# Designing a minibinder for a nematode carboxylic ester hydrolase

How does a small protein hold on to a strand edge flanked by oily side chains? The exposed backbone needs hydrogen-bond partners, the hydrophobic surfaces need covering, and a nearby carboxylate needs water or a countercharge. This site on a carboxylic ester hydrolase from Mesorhabditis belari poses all three problems to our 63-residue minibinder.

The target sequence: MRLLFCALLLKVMATGLPQGRLLKDGISAWLGVRYADQPERFQRASLANDWKDEPGNSMDKPAKACPQAKFFPGLETSEDCLFLNVFGPTNPPSASSLLPVIVYIHGGAYKFGSGNEFTVENLGNLSSHDNVIVVTVQYRLSVLGFFYPHFPSSKFHPNLGLDDTHLAIKFISKNIHEFGGDPSQITLIGHSAGACSAHALAISTAVDQGALIFPK

The starting binder: MRVDVILPAAELRRLIAAGRLRRVGGTRITIAERRELLRWLLRFAKTAGKDPDDFVVVRLRPS

Structure prediction before any mutation:
Amino acid sequence: MRLLFCALLLKVMATGLPQGRLLKDGISAWLGVRYADQPERFQRASLANDWKDEPGNSMDKPAKACPQAKFFPGLETSEDCLFLNVFGPTNPPSASSLLPVIVYIHGGAYKFGSGNEFTVENLGNLSSHDNVIVVTVQYRLSVLGFFYPHFPSSKFHPNLGLDDTHLAIKFISKNIHEFGGDPSQITLIGHSAGACSAHALAISTAVDQGALIFPK
Amino acid sequence: MRVDVILPAAELRRLIAAGRLRRVGGTRITIAERRELLRWLLRFAKTAGKDPDDFVVVRLRPS
């Protein structure tokens, strides 16, 4: 019993990460990584502080999707859904050999979808084949993420789902090195509504920092 | 963070073909890097069974 506990402790101390799900070709999936603390309804979320040490989260199961219309039978949903998934080497490379990071932002007209659109195996294979870190994100949907009040109100914020996605990018920039990812090499790939989000975040980030805005 | 590139797939293909934004010194993304971004985008589009022209790629870097 003591040797088993020592072996488990040494594994955790060596990576600093929960085990996640072991895949083929030296790749792991860390599923259901909290990037934000659960907000009150219609409020902005805040960056998760204890994501690595969250009790009961071994990152081996995907988080439930954000609340949405029951378009997909059997899809489990929760209002506690501000999670992402990370795919990369089981033993992350040293700081001198960090990998490029691809962040996928799903579509679904801001009404449906999840961070679990692709199979774990397909994303693991993409990570292995291209030698990249792959991240898939979730964001609030429908009325919970995109409530647009008829009257102005400081109590309600439009485009909360976009704010969630921005917060996920901040989380990735801050923490992706823990997974062997290079925060100086982050690429967003967005589909449909997620493409709009990627574009909007790029413009907002450039304006906030006073950086150049690329001509289209 | 800074934004280097905001491109739909069709525009990225056009810029690669034209050879624009490949200059050394003032250019943050080489032609080889743009081809890599397009390759990744196309892999996601194929895996999802979606039209590549419904995708956007954005390259970010820290300030």

All structures and binding effects here come from computation, and none is an experimental measurement.

At the start, the binder's second strand pairs with the target's backbone from Ile186 to Ser192. Its second helix covers target residues including Ile102, Phe118 and Leu126, and forms salt bridges with Asp130. Its first strand lies against the target helix bearing His199 and Ala202. Each design adds substitutions to the running best.

## 1. F55L

F55L comes out behind the starting design in the prediction. In the binder's second strand, leucine touches the target's Ile189 and His191, just as phenylalanine does. However, binder Phe44 loses target Ile102, and binder Thr47 loses Phe118, which binder Lys50 now reaches. The smaller side chain may support the neighbouring helix less well.

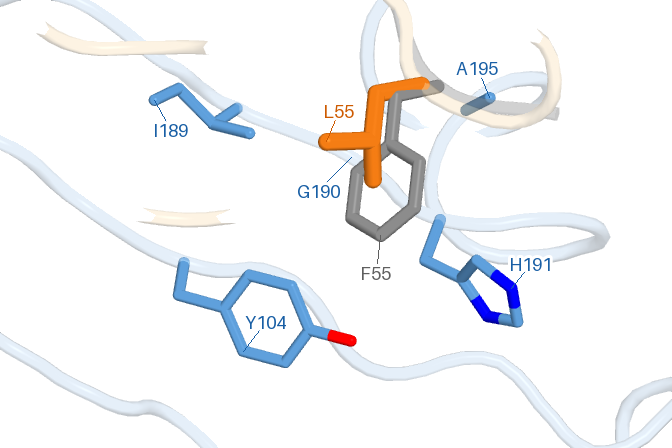
F55L near target Ile189 and His191, with the old side chain gray, the new one orange and target residues blue. Each close-up shows one of several predicted models, with close polar atoms joined by dashes; only those that persist from model to model count as bonds in the text.

## 2. R43H

R43H ranks about level with the start and is not kept. In the binder's second helix, Arg43 forms a hydrogen bond to the target's His129 and a salt bridge with Asp130. The shorter, mostly neutral histidine gives these up and rests on target Leu126. Those polar contacts appear replaceable, perhaps because binder Arg39 also pairs with Asp130.

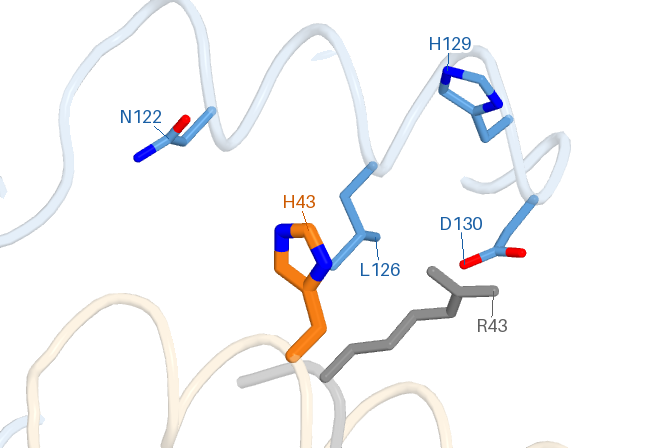
R43H beside target Leu126, His129 and Asp130.

## 3. R59E

R59E is predicted to impair binding. Arg59, in the binder's second strand, lies against the target's Thr187, whereas glutamate only grazes Ile186 and Thr187. Binder Trp40 also loses Thr187. Either the shorter reach or the reversed charge could unsettle this corner.

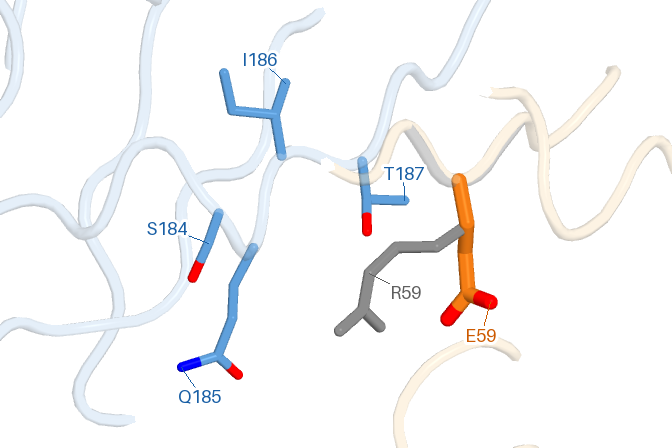
R59E beside target Ile186 and Thr187.

## 4. L15G+T47V

L15G+T47V ranks better and becomes the running best. Position 15, in the binder's first helix, has no lasting target contact before or after. In the second helix, Val47 keeps threonine's contacts with target Phe118 and Asn122, while binder Phe44 loses Ile189. Exchanging a hydroxyl for a methyl plausibly suits the aromatic face of Phe118, but we cannot divide the credit between the substitutions.

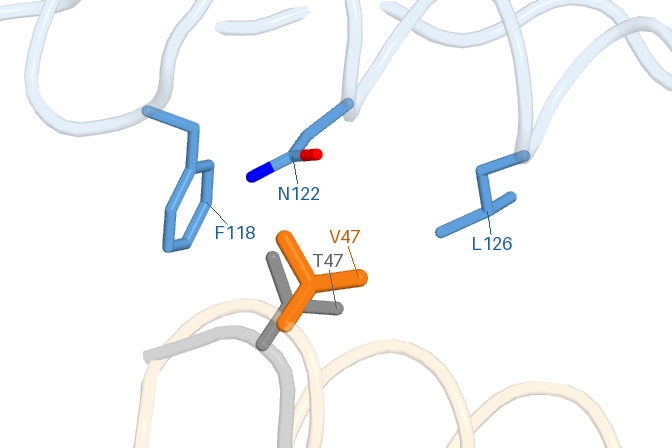
T47V beside target Phe118, Asn122 and Leu126.

## 5. R2H+F55R

With R2H+F55R, the design is far less likely to bind, by the model. Beforehand, Arg2 in the binder's first strand only brushes target Thr205 and Gln209, while Phe55 sits against Ile189 and His191. The new complex has no reliable predicted arrangement. Placing a charge against Ile189 is a plausible cause, though R2H may contribute.

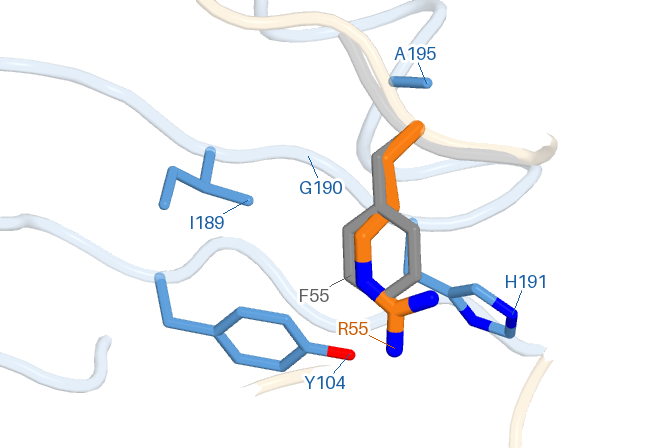
F55R with target Tyr104, Ile189 and His191.

## 6. F55L

F55L, now alongside Gly15 and Val47, again ranks worse. Leucine retains the target's Ile189 and His191. In the binder's helix, Arg43 gains target Leu126 and Phe44 loses Val134. Reaching the same partners seems insufficient at position 55, where a broad, flat ring may fill the space better.

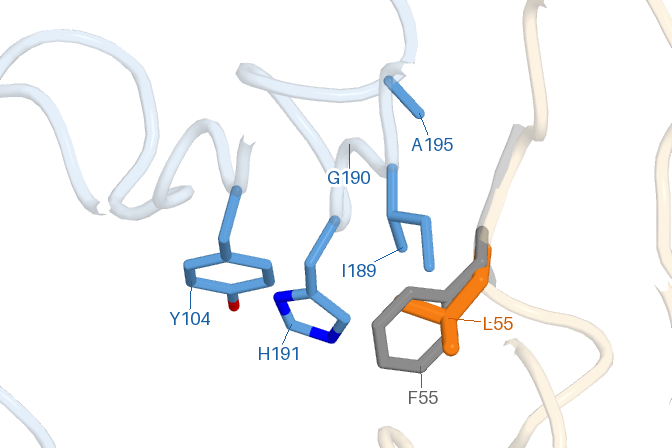
F55L beside target Ile189 and His191.

## 7. L41M

L41M leaves predicted affinity essentially unchanged, so Leu41 stays. Both side chains, in the binder's second helix, make only glancing contact with the target's Ile189. Binder Phe44 regains Ile189 without a clear benefit. This position appears to tolerate another hydrophobic residue of similar size.

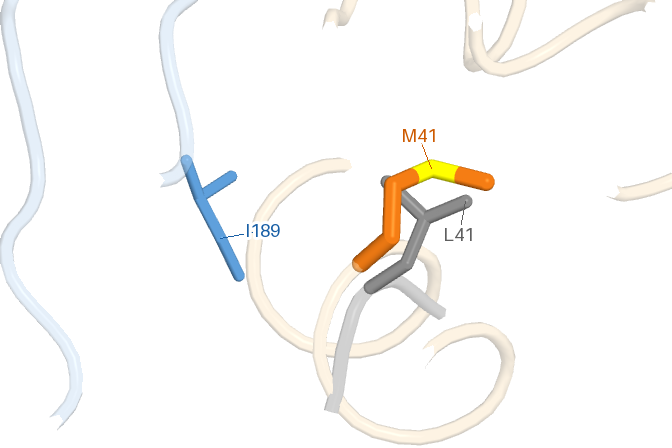
L41M near target Ile189.

## 8. M1Q+F55R

M1Q+F55R comes out far behind in the prediction. In the running best, the binder's terminal Met1 skims target Ser173, Thr205 and Gln209, and Phe55 covers Ile189 and His191. After the substitutions, the model cannot place the binder with confidence. F55R is common to both designs that behave this way, which casts suspicion on arginine without isolating its effect.

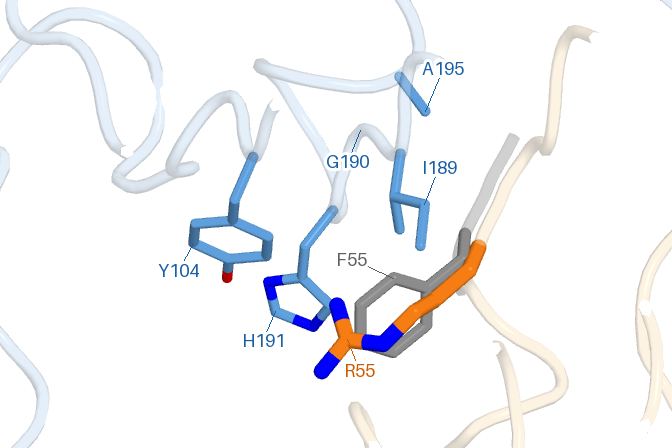
F55R with target Ile189, Gly190 and His191.

## 9. I6F

I6F is predicted to improve binding, and we carry it forward. In the binder's first strand, Ile6 contacts the target's Ala202 and Phe214. Phenylalanine keeps Ala202 and exchanges Phe214 for His199. An aromatic ring may cover this helix surface more effectively, lying against the histidine ring and over the small alanine.

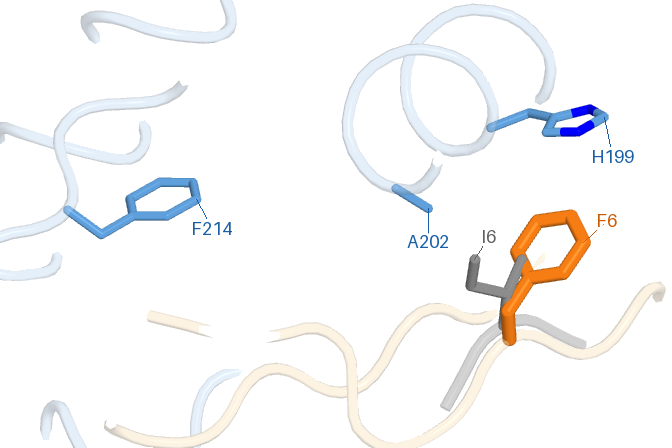
I6F among target His199, Ala202 and Phe214.

## 10. V56R

Predicted affinity is lower with V56R. In the binder's second strand, arginine preserves valine's backbone hydrogen bond to target Gly190 and its contact with Ala195, although binder Trp40 loses Thr187. The local contacts do not explain the decline. Valine's branched shape favors strands, and a long, charged replacement may fit less comfortably.

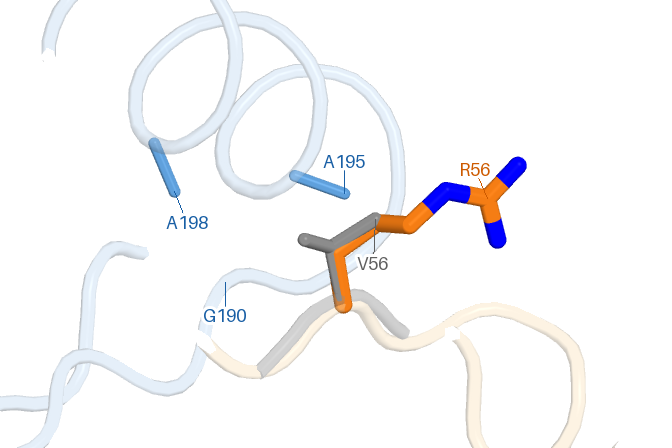
V56R near target Gly190, Ala195 and Ala198.

## 11. E33S

E33S ranks far worse. Neither residue at this position in the binder's second helix contacts the target consistently. Yet further along that helix, Trp40 loses target Thr187, Phe44 loses Val134 and Val47 loses Phe118. The effect looks indirect: serine favors helices less than glutamate does, and might disturb how this one is formed or seated.

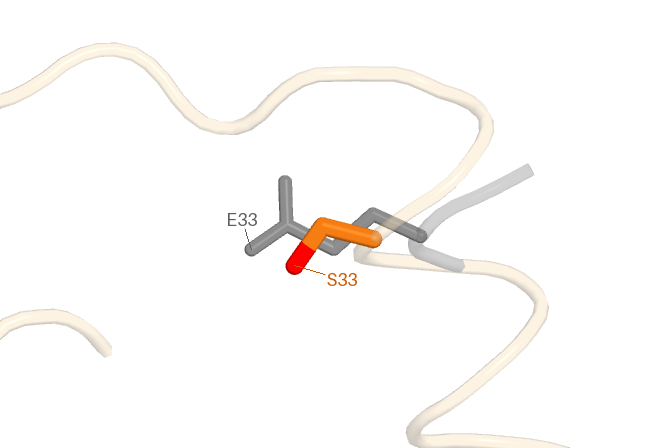
E33S, with no target residue close enough to be drawn.

## 12. R59I

R59I is predicted to impair binding severely. In the running best, binder Arg59 donates a hydrogen bond to the target's Thr187. Isoleucine cannot, and only brushes Ile186. As with glutamate, binder Trp40 loses Thr187 too. Since both an acidic and a hydrophobic replacement fall behind, arginine's long reach and donor group probably matter.

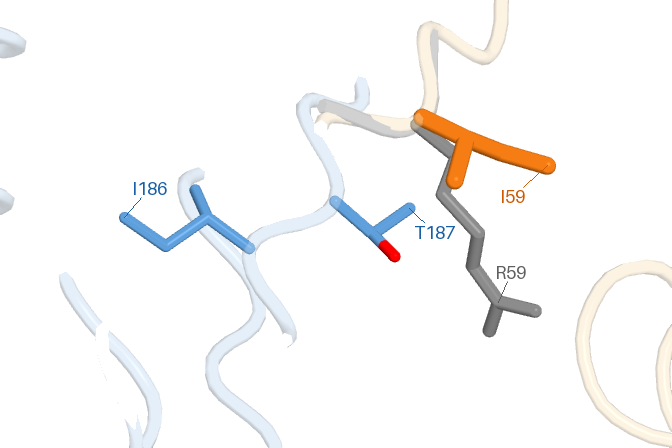
R59I beside target Ile186 and Thr187.

## 13. V58I

V58I makes little difference to the prediction, and Val58 remains. In the binder's second strand, isoleucine keeps the backbone hydrogen bond to target Leu188 and the packing with Leu188 and Ala198, but loses Ala202. Both residues are branched and hydrophobic, and the extra carbon brings no evident advantage.

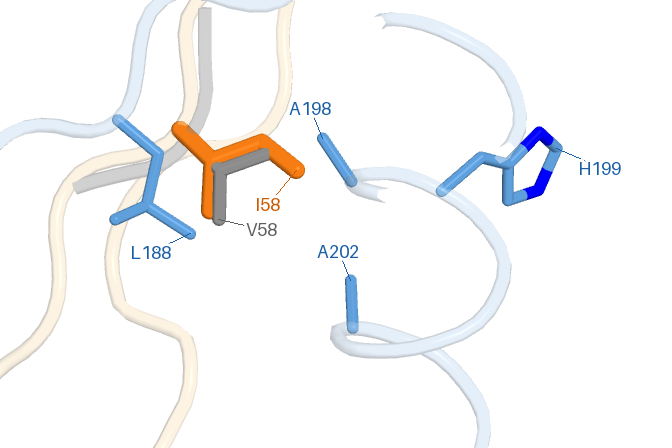
V58I among target Leu188, Ala198 and Ala202.

## 14. F55S

Predicted affinity is much lower with F55S. The binder's phenylalanine packs against target Ile189 and His191, while serine makes only faint contact with Gly190, His191 and Ala195. Binder Asp54 picks up His191, apparently without compensating. This single substitution supports the inference that position 55 needs substantial hydrophobic bulk.

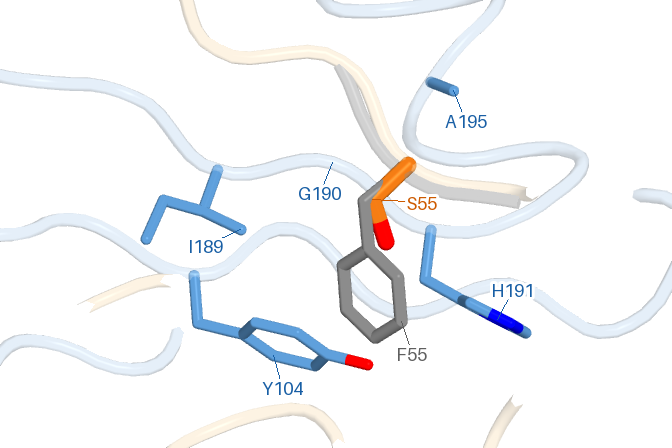
F55S near target Ile189, Gly190, His191 and Ala195.

## 15. F6R+F55L

F6R+F55L falls far behind the running best in the prediction. Binder Arg6 abandons the ring's contacts with target His199 and Ala202, while Leu55 keeps Ile189 and His191. Binder Leu37 and Arg59 gain packing on target Thr187, but Phe44 loses Ile102 and Val134, and Val47 loses Phe118. F55L alone already ranks worse in earlier designs, and losing the second ring probably adds to the cost.

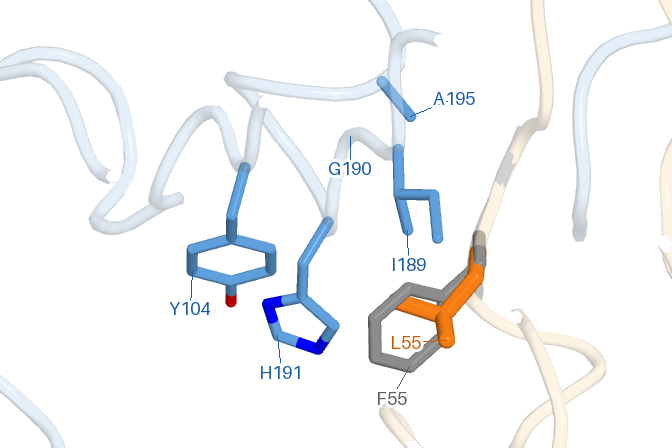
F55L with target Tyr104, Ile189 and His191.

## 16. F44M

F44M comes out ahead in the prediction and becomes the running best. From the binder's second helix, Phe44 reaches target Ile102, Tyr104, Phe118, Leu123, Leu126, Val134 and Ile189. Methionine keeps only Tyr104, Phe118 and Ile189. Meanwhile, binder Phe55 gains target Tyr104 and Gly190, and Met1 makes a backbone hydrogen bond to Gln209. The slimmer, flexible side chain may let Phe55 settle closer, so a residue that touches less can still improve the overall fit.

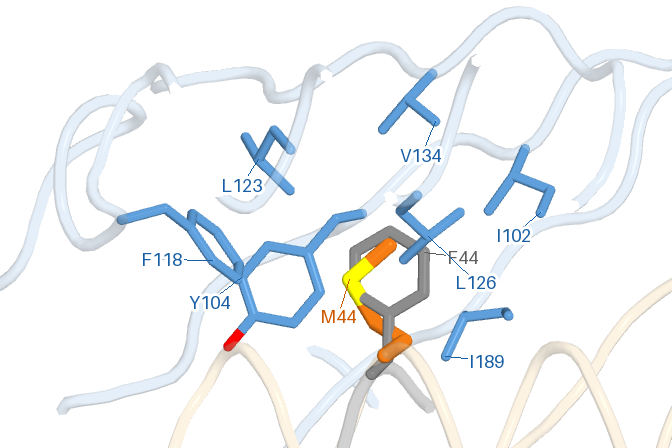
F44M among target Ile102, Tyr104, Phe118, Leu126 and Ile189.

## 17. L41R

L41R makes the design much less likely to bind, by the model. Like leucine, arginine in the binder's second helix only skims target Ile189. Elsewhere, binder Leu12 gains target His199, and Val24 gains Ala202 and Ile203. Binder Trp40 loses its packing on Asp130, Val47 loses Asn122 and Phe55 loses Tyr104. Given that methionine is tolerated, a charge here may disrupt hydrophobic packing and shift the binder.

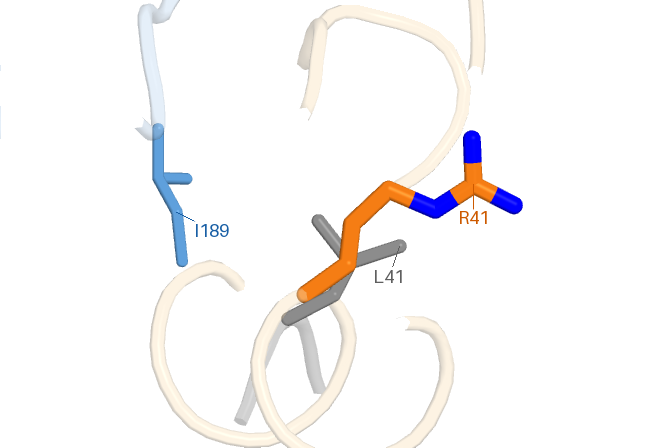
L41R near target Ile189.

## 18. V56R

V56R, this time alongside Met44, ranks far worse. The backbone hydrogen bond to target Gly190 and the contact with Ala195 again survive. However, binder Arg43 loses target Leu126, and Phe55 loses Tyr104 and Gly190. Arginine may pull its neighbour out of the closer fit that accompanies Met44, which could explain the larger penalty here.

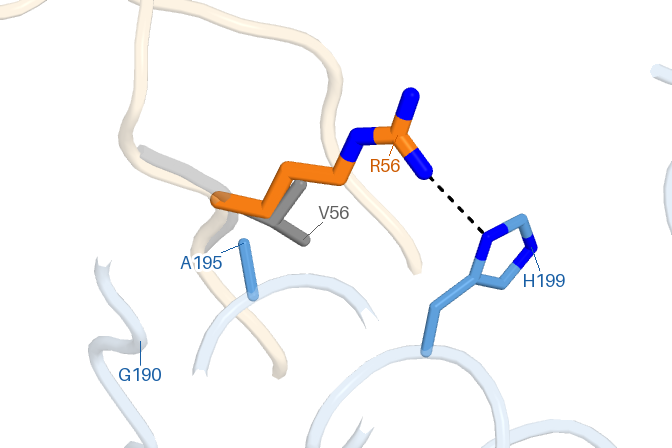
V56R near target Gly190, Ala195 and His199.

## The resulting binder

The overall best is design 16, carrying I6F+L15G+F44M+T47V. It ranks far better than the start, and its interface is predicted with confidence.

Its sequence: MRVDVFLPAAELRRGIAAGRLRRVGGTRITIAERRELLRWLLRMAKVAGKDPDDFVVVRLRPS

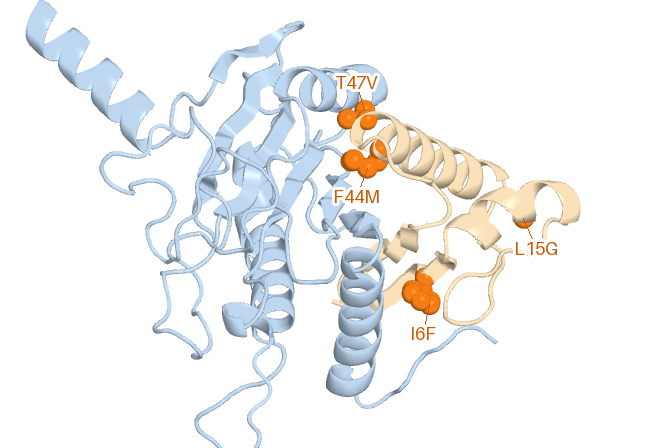
The whole final complex, with the target pale blue, the binder pale orange and side chains that differ from the start as orange spheres.

## What this target asks for

The predictions favor a binder strand that pairs with the target's exposed backbone, with binder Asp54, Val56, Val58 and Leu60 meeting target Ser192, Gly190, Leu188 and Ile186. Along that strand, they favor phenylalanine at 55 over Ile189 and His191, compact hydrophobic residues at 56 and 58, and arginine at 59 to reach Thr187.

On the binder's second helix, the model prefers flexible methionine at 44, facing target Tyr104, Phe118 and Ile189. Val47 plausibly suits Phe118, though it is only tested together with Gly15. Binder Trp40 covers target Pro100, Ile102 and Val132, but is never varied. Binder Arg39 and Arg43 pair with Asp130, and histidine can stand in at 43. On the first strand, an aromatic ring at 6 is favored against target His199.

The predictions argue against shrinking binder Phe55, replacing Arg59 with glutamate or isoleucine, and putting arginine at 41 or 56, and probably at 6 or 55. They also favor keeping Glu33, a reminder that a residue with no steady target contact may still support those that form the interface.